Designing a minibinder for the regulatory protein ArsR

The target is the regulatory protein ArsR from Candidatus Moranbacteria, possibly just one domain of it. Its binding site is largely helical and mixes hydrophobic side chains with lysines.

Target sequence: MIDLCNFLKIISDKNRLKIICLLGNESLCVCKIFKSLNLSQKLTSHHLGQLKKAGILERKKRGSFAYYNLNKKILKEKSKLLNQLTR

Starting binder, 72 residues: PSEEREREYEELLRILVEAVEEVRDPGEKREALEALLRFLRTMADVTKSPRLRRVAEAYIRRAREELREMAQ

The binder meets the site with its first two helices. Each candidate makes replacements in the template, the best binder so far, and is compared with it. All structures and binding effects here come from computation, not experiment.

Q: If we make V46P, do we lose affinity?

A: Yes, predicted affinity falls. Valine in helix 2 rests against the target's K14, L17 and K18, whereas the proline candidate has no reliable pose. Proline lacks a backbone NH and probably disturbs the helix.

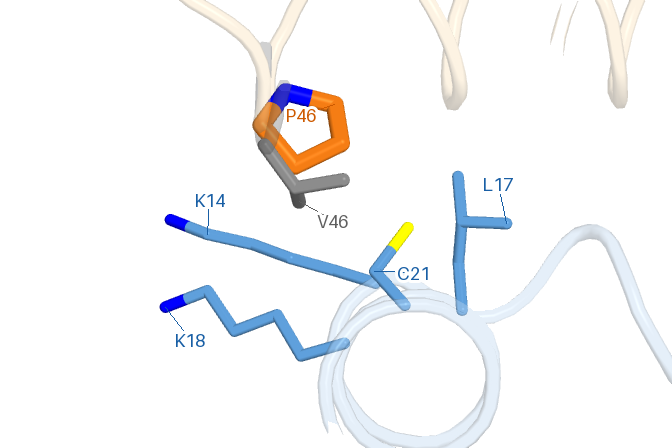
V46P near target K14, L17, K18 and C21, with the old side chain gray, the new one orange and target residues blue. Dashes in these pictures mark polar contacts in a single prediction; the text follows the consensus of the predictions, so the two can differ.

Q: Where does the E22R and A32L candidate land relative to the template?

A: Below it in predicted binding. In helix 1, E22 grazes target L82, L85 and T86; in helix 2, A32 grazes target C5 and L8. No convincing complex emerges, and we cannot assign the loss to either replacement.

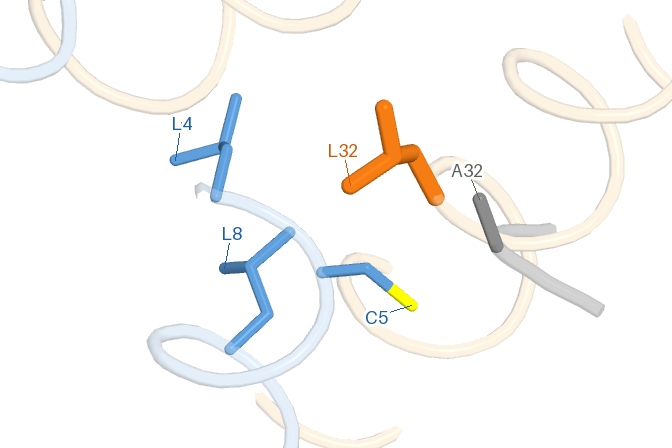
A32L beside target L4, C5 and L8.

Q: What are L36M and T42A likely to do to binding?

A: Likely diminish it. Along helix 2, L36 touches target L8, while T42 meets target K14 and L17 and hydrogen-bonds to the backbone of S12. The new pose is uncertain. Alanine has no hydroxyl for that bond, though methionine may also contribute to the loss.

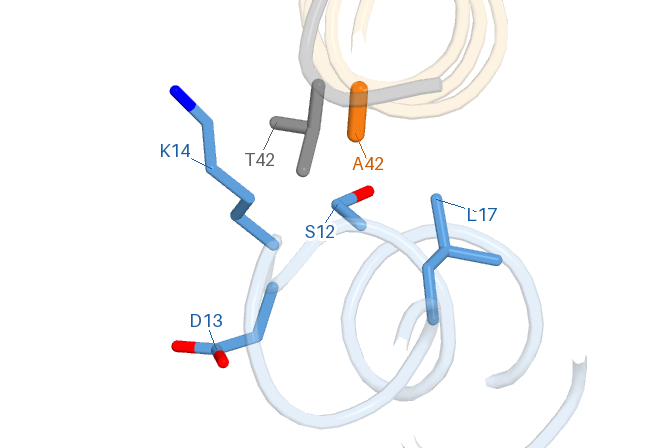
T42A with target S12, D13, K14 and L17.

Q: Does L12F cost us affinity?

A: No, the model predicts a gain. Leucine here in helix 1 makes no lasting contact, but phenylalanine reaches target F7, I11, L75 and L81. The larger ring apparently fills a hydrophobic pocket. L12F enters the template.

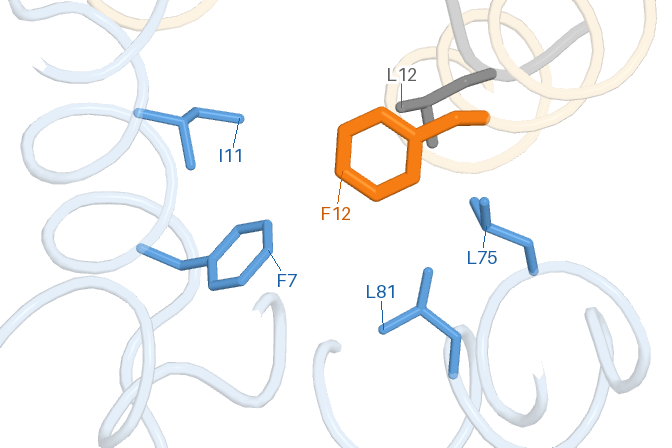
L12F among target F7, I11, L75 and L81.

Q: Where do A32L and D45W together land?

A: Far below the template in predicted binding, and without a dependable pose. Tryptophan cannot keep the salt bridge from D45, in helix 2, to target K14. Leucine may also crowd the spot where A32 skims target L4, C5 and L8.

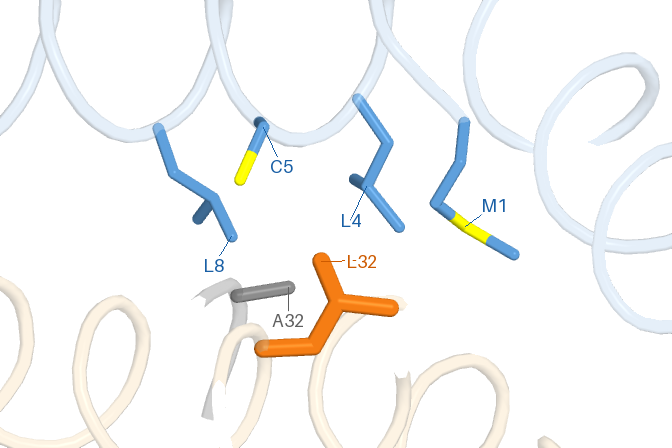
A32L near target M1, L4, C5 and L8.

Q: What should we expect from R5E with Y9A?

A: Weaker predicted binding. In helix 1, R5 and Y9 hydrogen-bond to the target backbone at G24 and I20, respectively, and Y9 also lies against I20 and L70. With both replaced, the binder shifts: E5 meets target Q84, A9 meets L85, and the binder's F12 leaves F7, I11 and L75 for K78 and L82. The original pair may help hold the helix in position.

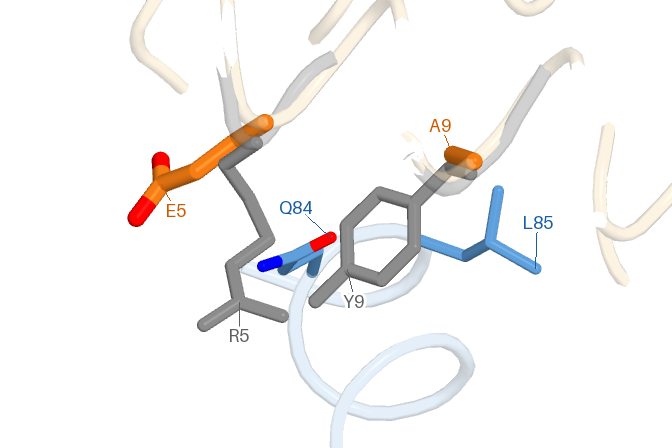
Y9A and R5E near target Q84 and L85, with the old binder laid onto the new pose.

Q: If we make I15V and E31V, do we lose affinity?

A: Yes, computed affinity drops. In helix 1, V15 keeps isoleucine's contacts with target K78 and L81 and adds L82. In helix 2, V31 still touches target C5 but gives up glutamate's salt bridge to K9. That missing charge pair is a plausible cause, though it is not tested alone.

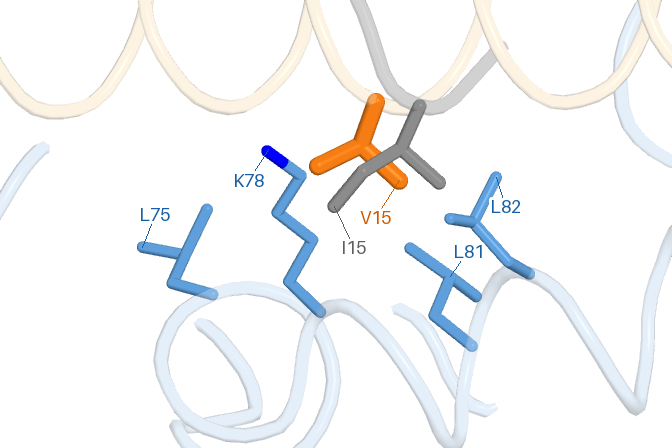
I15V beside target L75, K78, L81 and L82.

Q: Where does the F12Y candidate stand against the template?

A: Far below it in modelled binding, with no trustworthy pose. Tyrosine adds only a hydroxyl, but the ring sits among target F7, I11, L75 and L81. A polar group there probably finds neither room nor a hydrogen-bond partner.

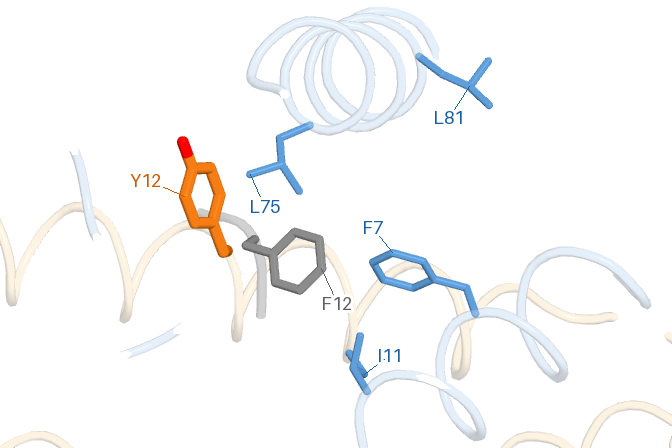
F12Y with target F7, I11, L75 and L81.

Q: What are E22R and E28K likely to do to binding?

A: Likely enhance it. Arginine settles against target L82 and T86, which glutamate only brushes, while position 28 in helix 2 stays at the fringe of target C5. The binder's E18 also gains contact with L82, and its R14 no longer sits near the like charge of target K78. The contacts point toward R22, but the gain belongs to the pair, and both join the template.

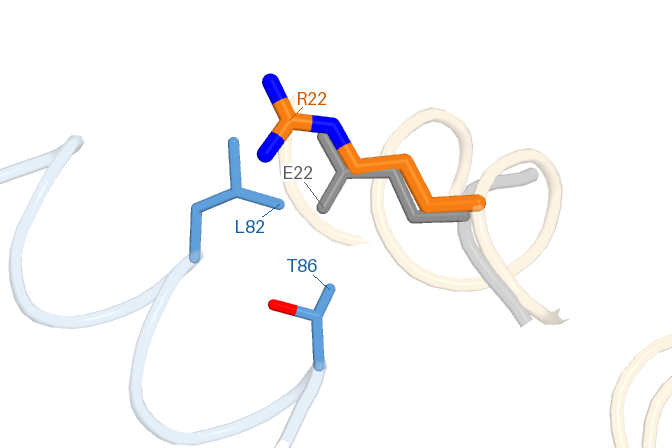
E22R beside target L82 and T86.

Q: Do we give up affinity with R22I?

A: Yes, predicted affinity falls sharply. Isoleucine keeps target T86 but loses L82, as does the binder's E18. Arginine's reach, perhaps helped by its charge, seems to matter more here than hydrophobicity.

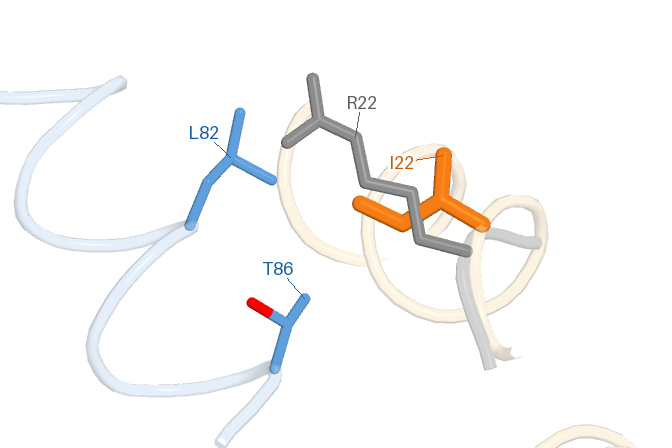
R22I near target L82 and T86.

Q: Where does R5E combined with D45E land?

A: Above the template in predicted binding. E5 stays against target G24 and N25 and hydrogen-bonds to the N25 backbone, though arginine's bond to G24 goes. E45 preserves the salt bridge to target K14. Added negative charge may suit this lysine-rich target, but the contacts do not clearly explain the gain. We carry both forward.

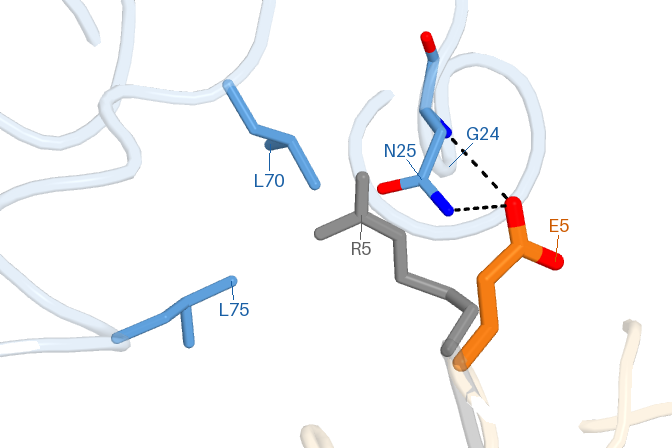
R5E with target G24, N25, L70 and L75.

Q: How are I15G and A32L likely to affect binding?

A: They likely weaken it. L32 now presses on target L4 and C5, but glycine surrenders isoleucine's packing with target K78, L81 and L82 and may loosen helix 1. The binder's E11 and E18 also lose their contacts with K78 and L82, respectively.

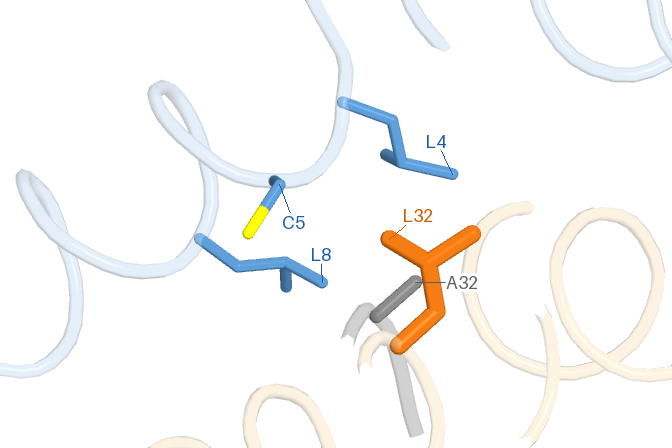
A32L against target L4, C5 and L8.

Q: If we make A19Q and R22A, does affinity suffer?

A: Yes, in the model it does. Position 19 in helix 1 trades target L4 for L82 and L85, while A22 loses steady contact altogether. Glutamine's new contacts apparently cannot make up for what the pair gives away.

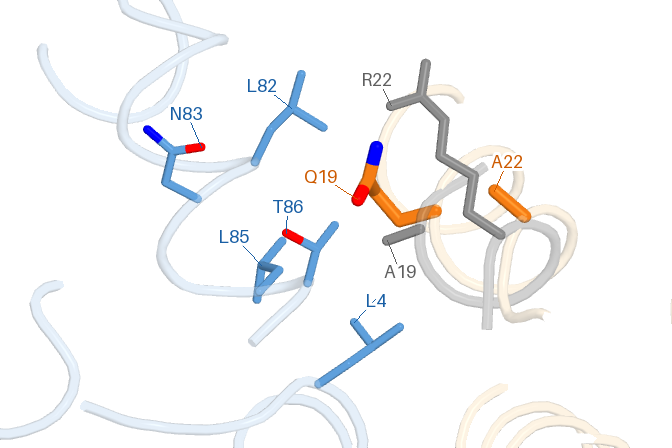
A19Q and R22A near target L4, L82, N83, L85 and T86.

Q: Where does the E10A candidate land?

A: About on par in predicted binding. Neither side chain at this helix 1 position holds a contact with the target, which probably explains the tolerance, even though the binder's R14 moves near target K78 again. The template keeps E10.

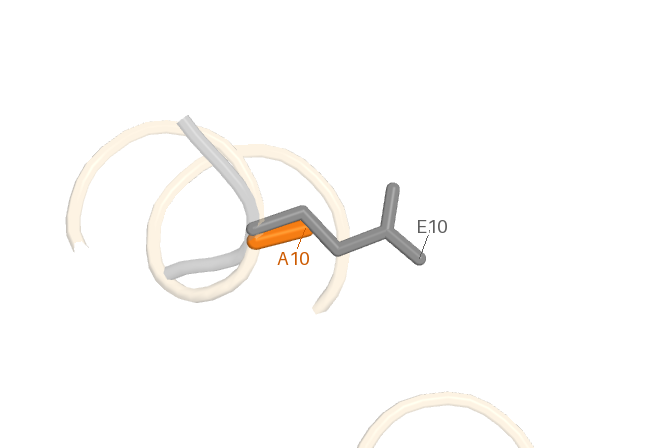
E10A, with no target residue close enough to be drawn.

Q: What are R22E and L36I likely to do to binding?

A: Likely diminish it greatly. E22 retains target L82 but loses T86, and I36 still touches target L8. The binder's E18 leaves L82 for a salt bridge with target K78, and its F12 loses target I74. Removing arginine fits the earlier losses at 22, although beta-branched isoleucine may also sit poorly in helix 2.

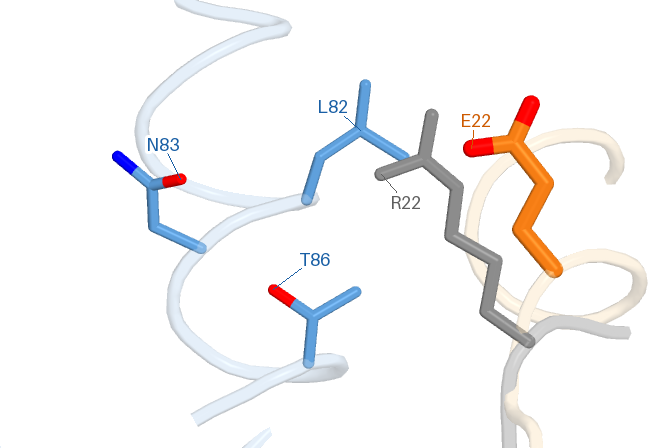
R22E beside target L82, N83 and T86.

Q: Do the small changes E8D and V20I cost affinity?

A: Yes, the predicted loss is large. Both lie in helix 1. Aspartate seems too short for glutamate's salt bridge to target K72. Isoleucine adds target L8 to valine's contact with L4, but the binder's L36 loses L8 and its M43 loses target L17, suggesting that the extra bulk displaces helix 2. Either replacement could be responsible.

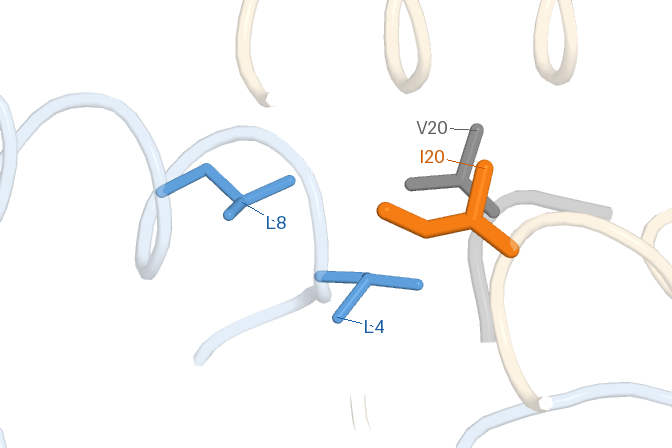
V20I near target L4 and L8.

Q: Where does the Y9F and E31Y candidate land?

A: Far below the template in computed binding. F9 touches target I20 but lacks the hydroxyl that bonds to its backbone, and it loses L70. Y31 keeps target C5 without the salt bridge to K9. Each removes a polar anchor, and we cannot separate their effects.

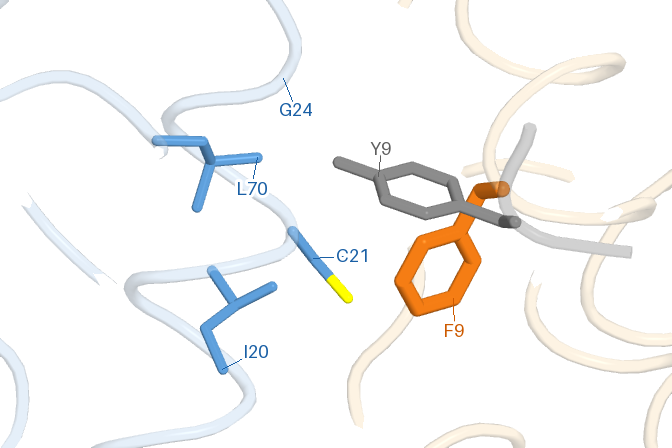
Y9F with target I20, C21, G24 and L70.

The best design overall carries R5E, L12F, E22R, E28K and D45E. It is predicted to bind far better than the starting binder, with a confidently modelled interface.

Final sequence: PSEEEEREYEEFLRILVEAVERVRDPGKKREALEALLRFLRTMAEVTKSPRLRRVAEAYIRRAREELREMAQ

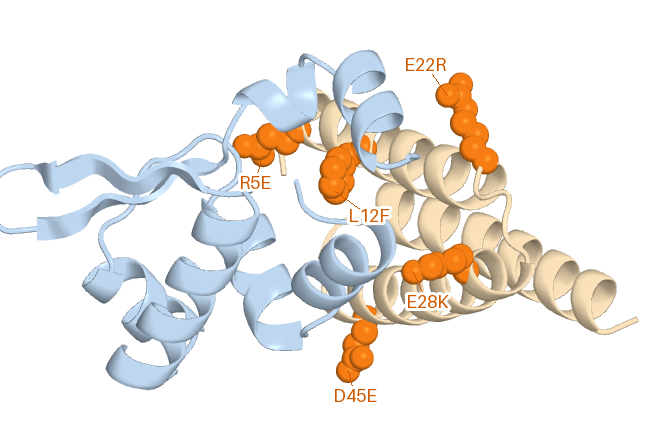
The final complex, with the target pale blue, the binder pale orange and side chains that differ from the start as orange spheres.

What does this target want? The predictions most clearly favor phenylalanine at binder position 12, against target F7, I11, I74 and L81, and arginine at 22, against L82 and T86. The binder's I15, L16, A19, V20, A35, L36, F39, M43 and V46 supply further nonpolar packing.

Around that core, the predictions favor glutamates at binder positions 8, 31 and 45, paired with target K72, K9 and K14. They also favor E5, Y9 and T42, which hydrogen-bond to the target backbone at N25, I20 and S12. Evidence for these comes from paired replacements, so it is less direct.

The predictions argue against tyrosine at binder position 12, isoleucine at 22 and proline at 46. More tentatively, they discourage glycine at 15, extra bulk at 20 or 32, and trading a salt bridge or hydrogen bond for a nonpolar contact.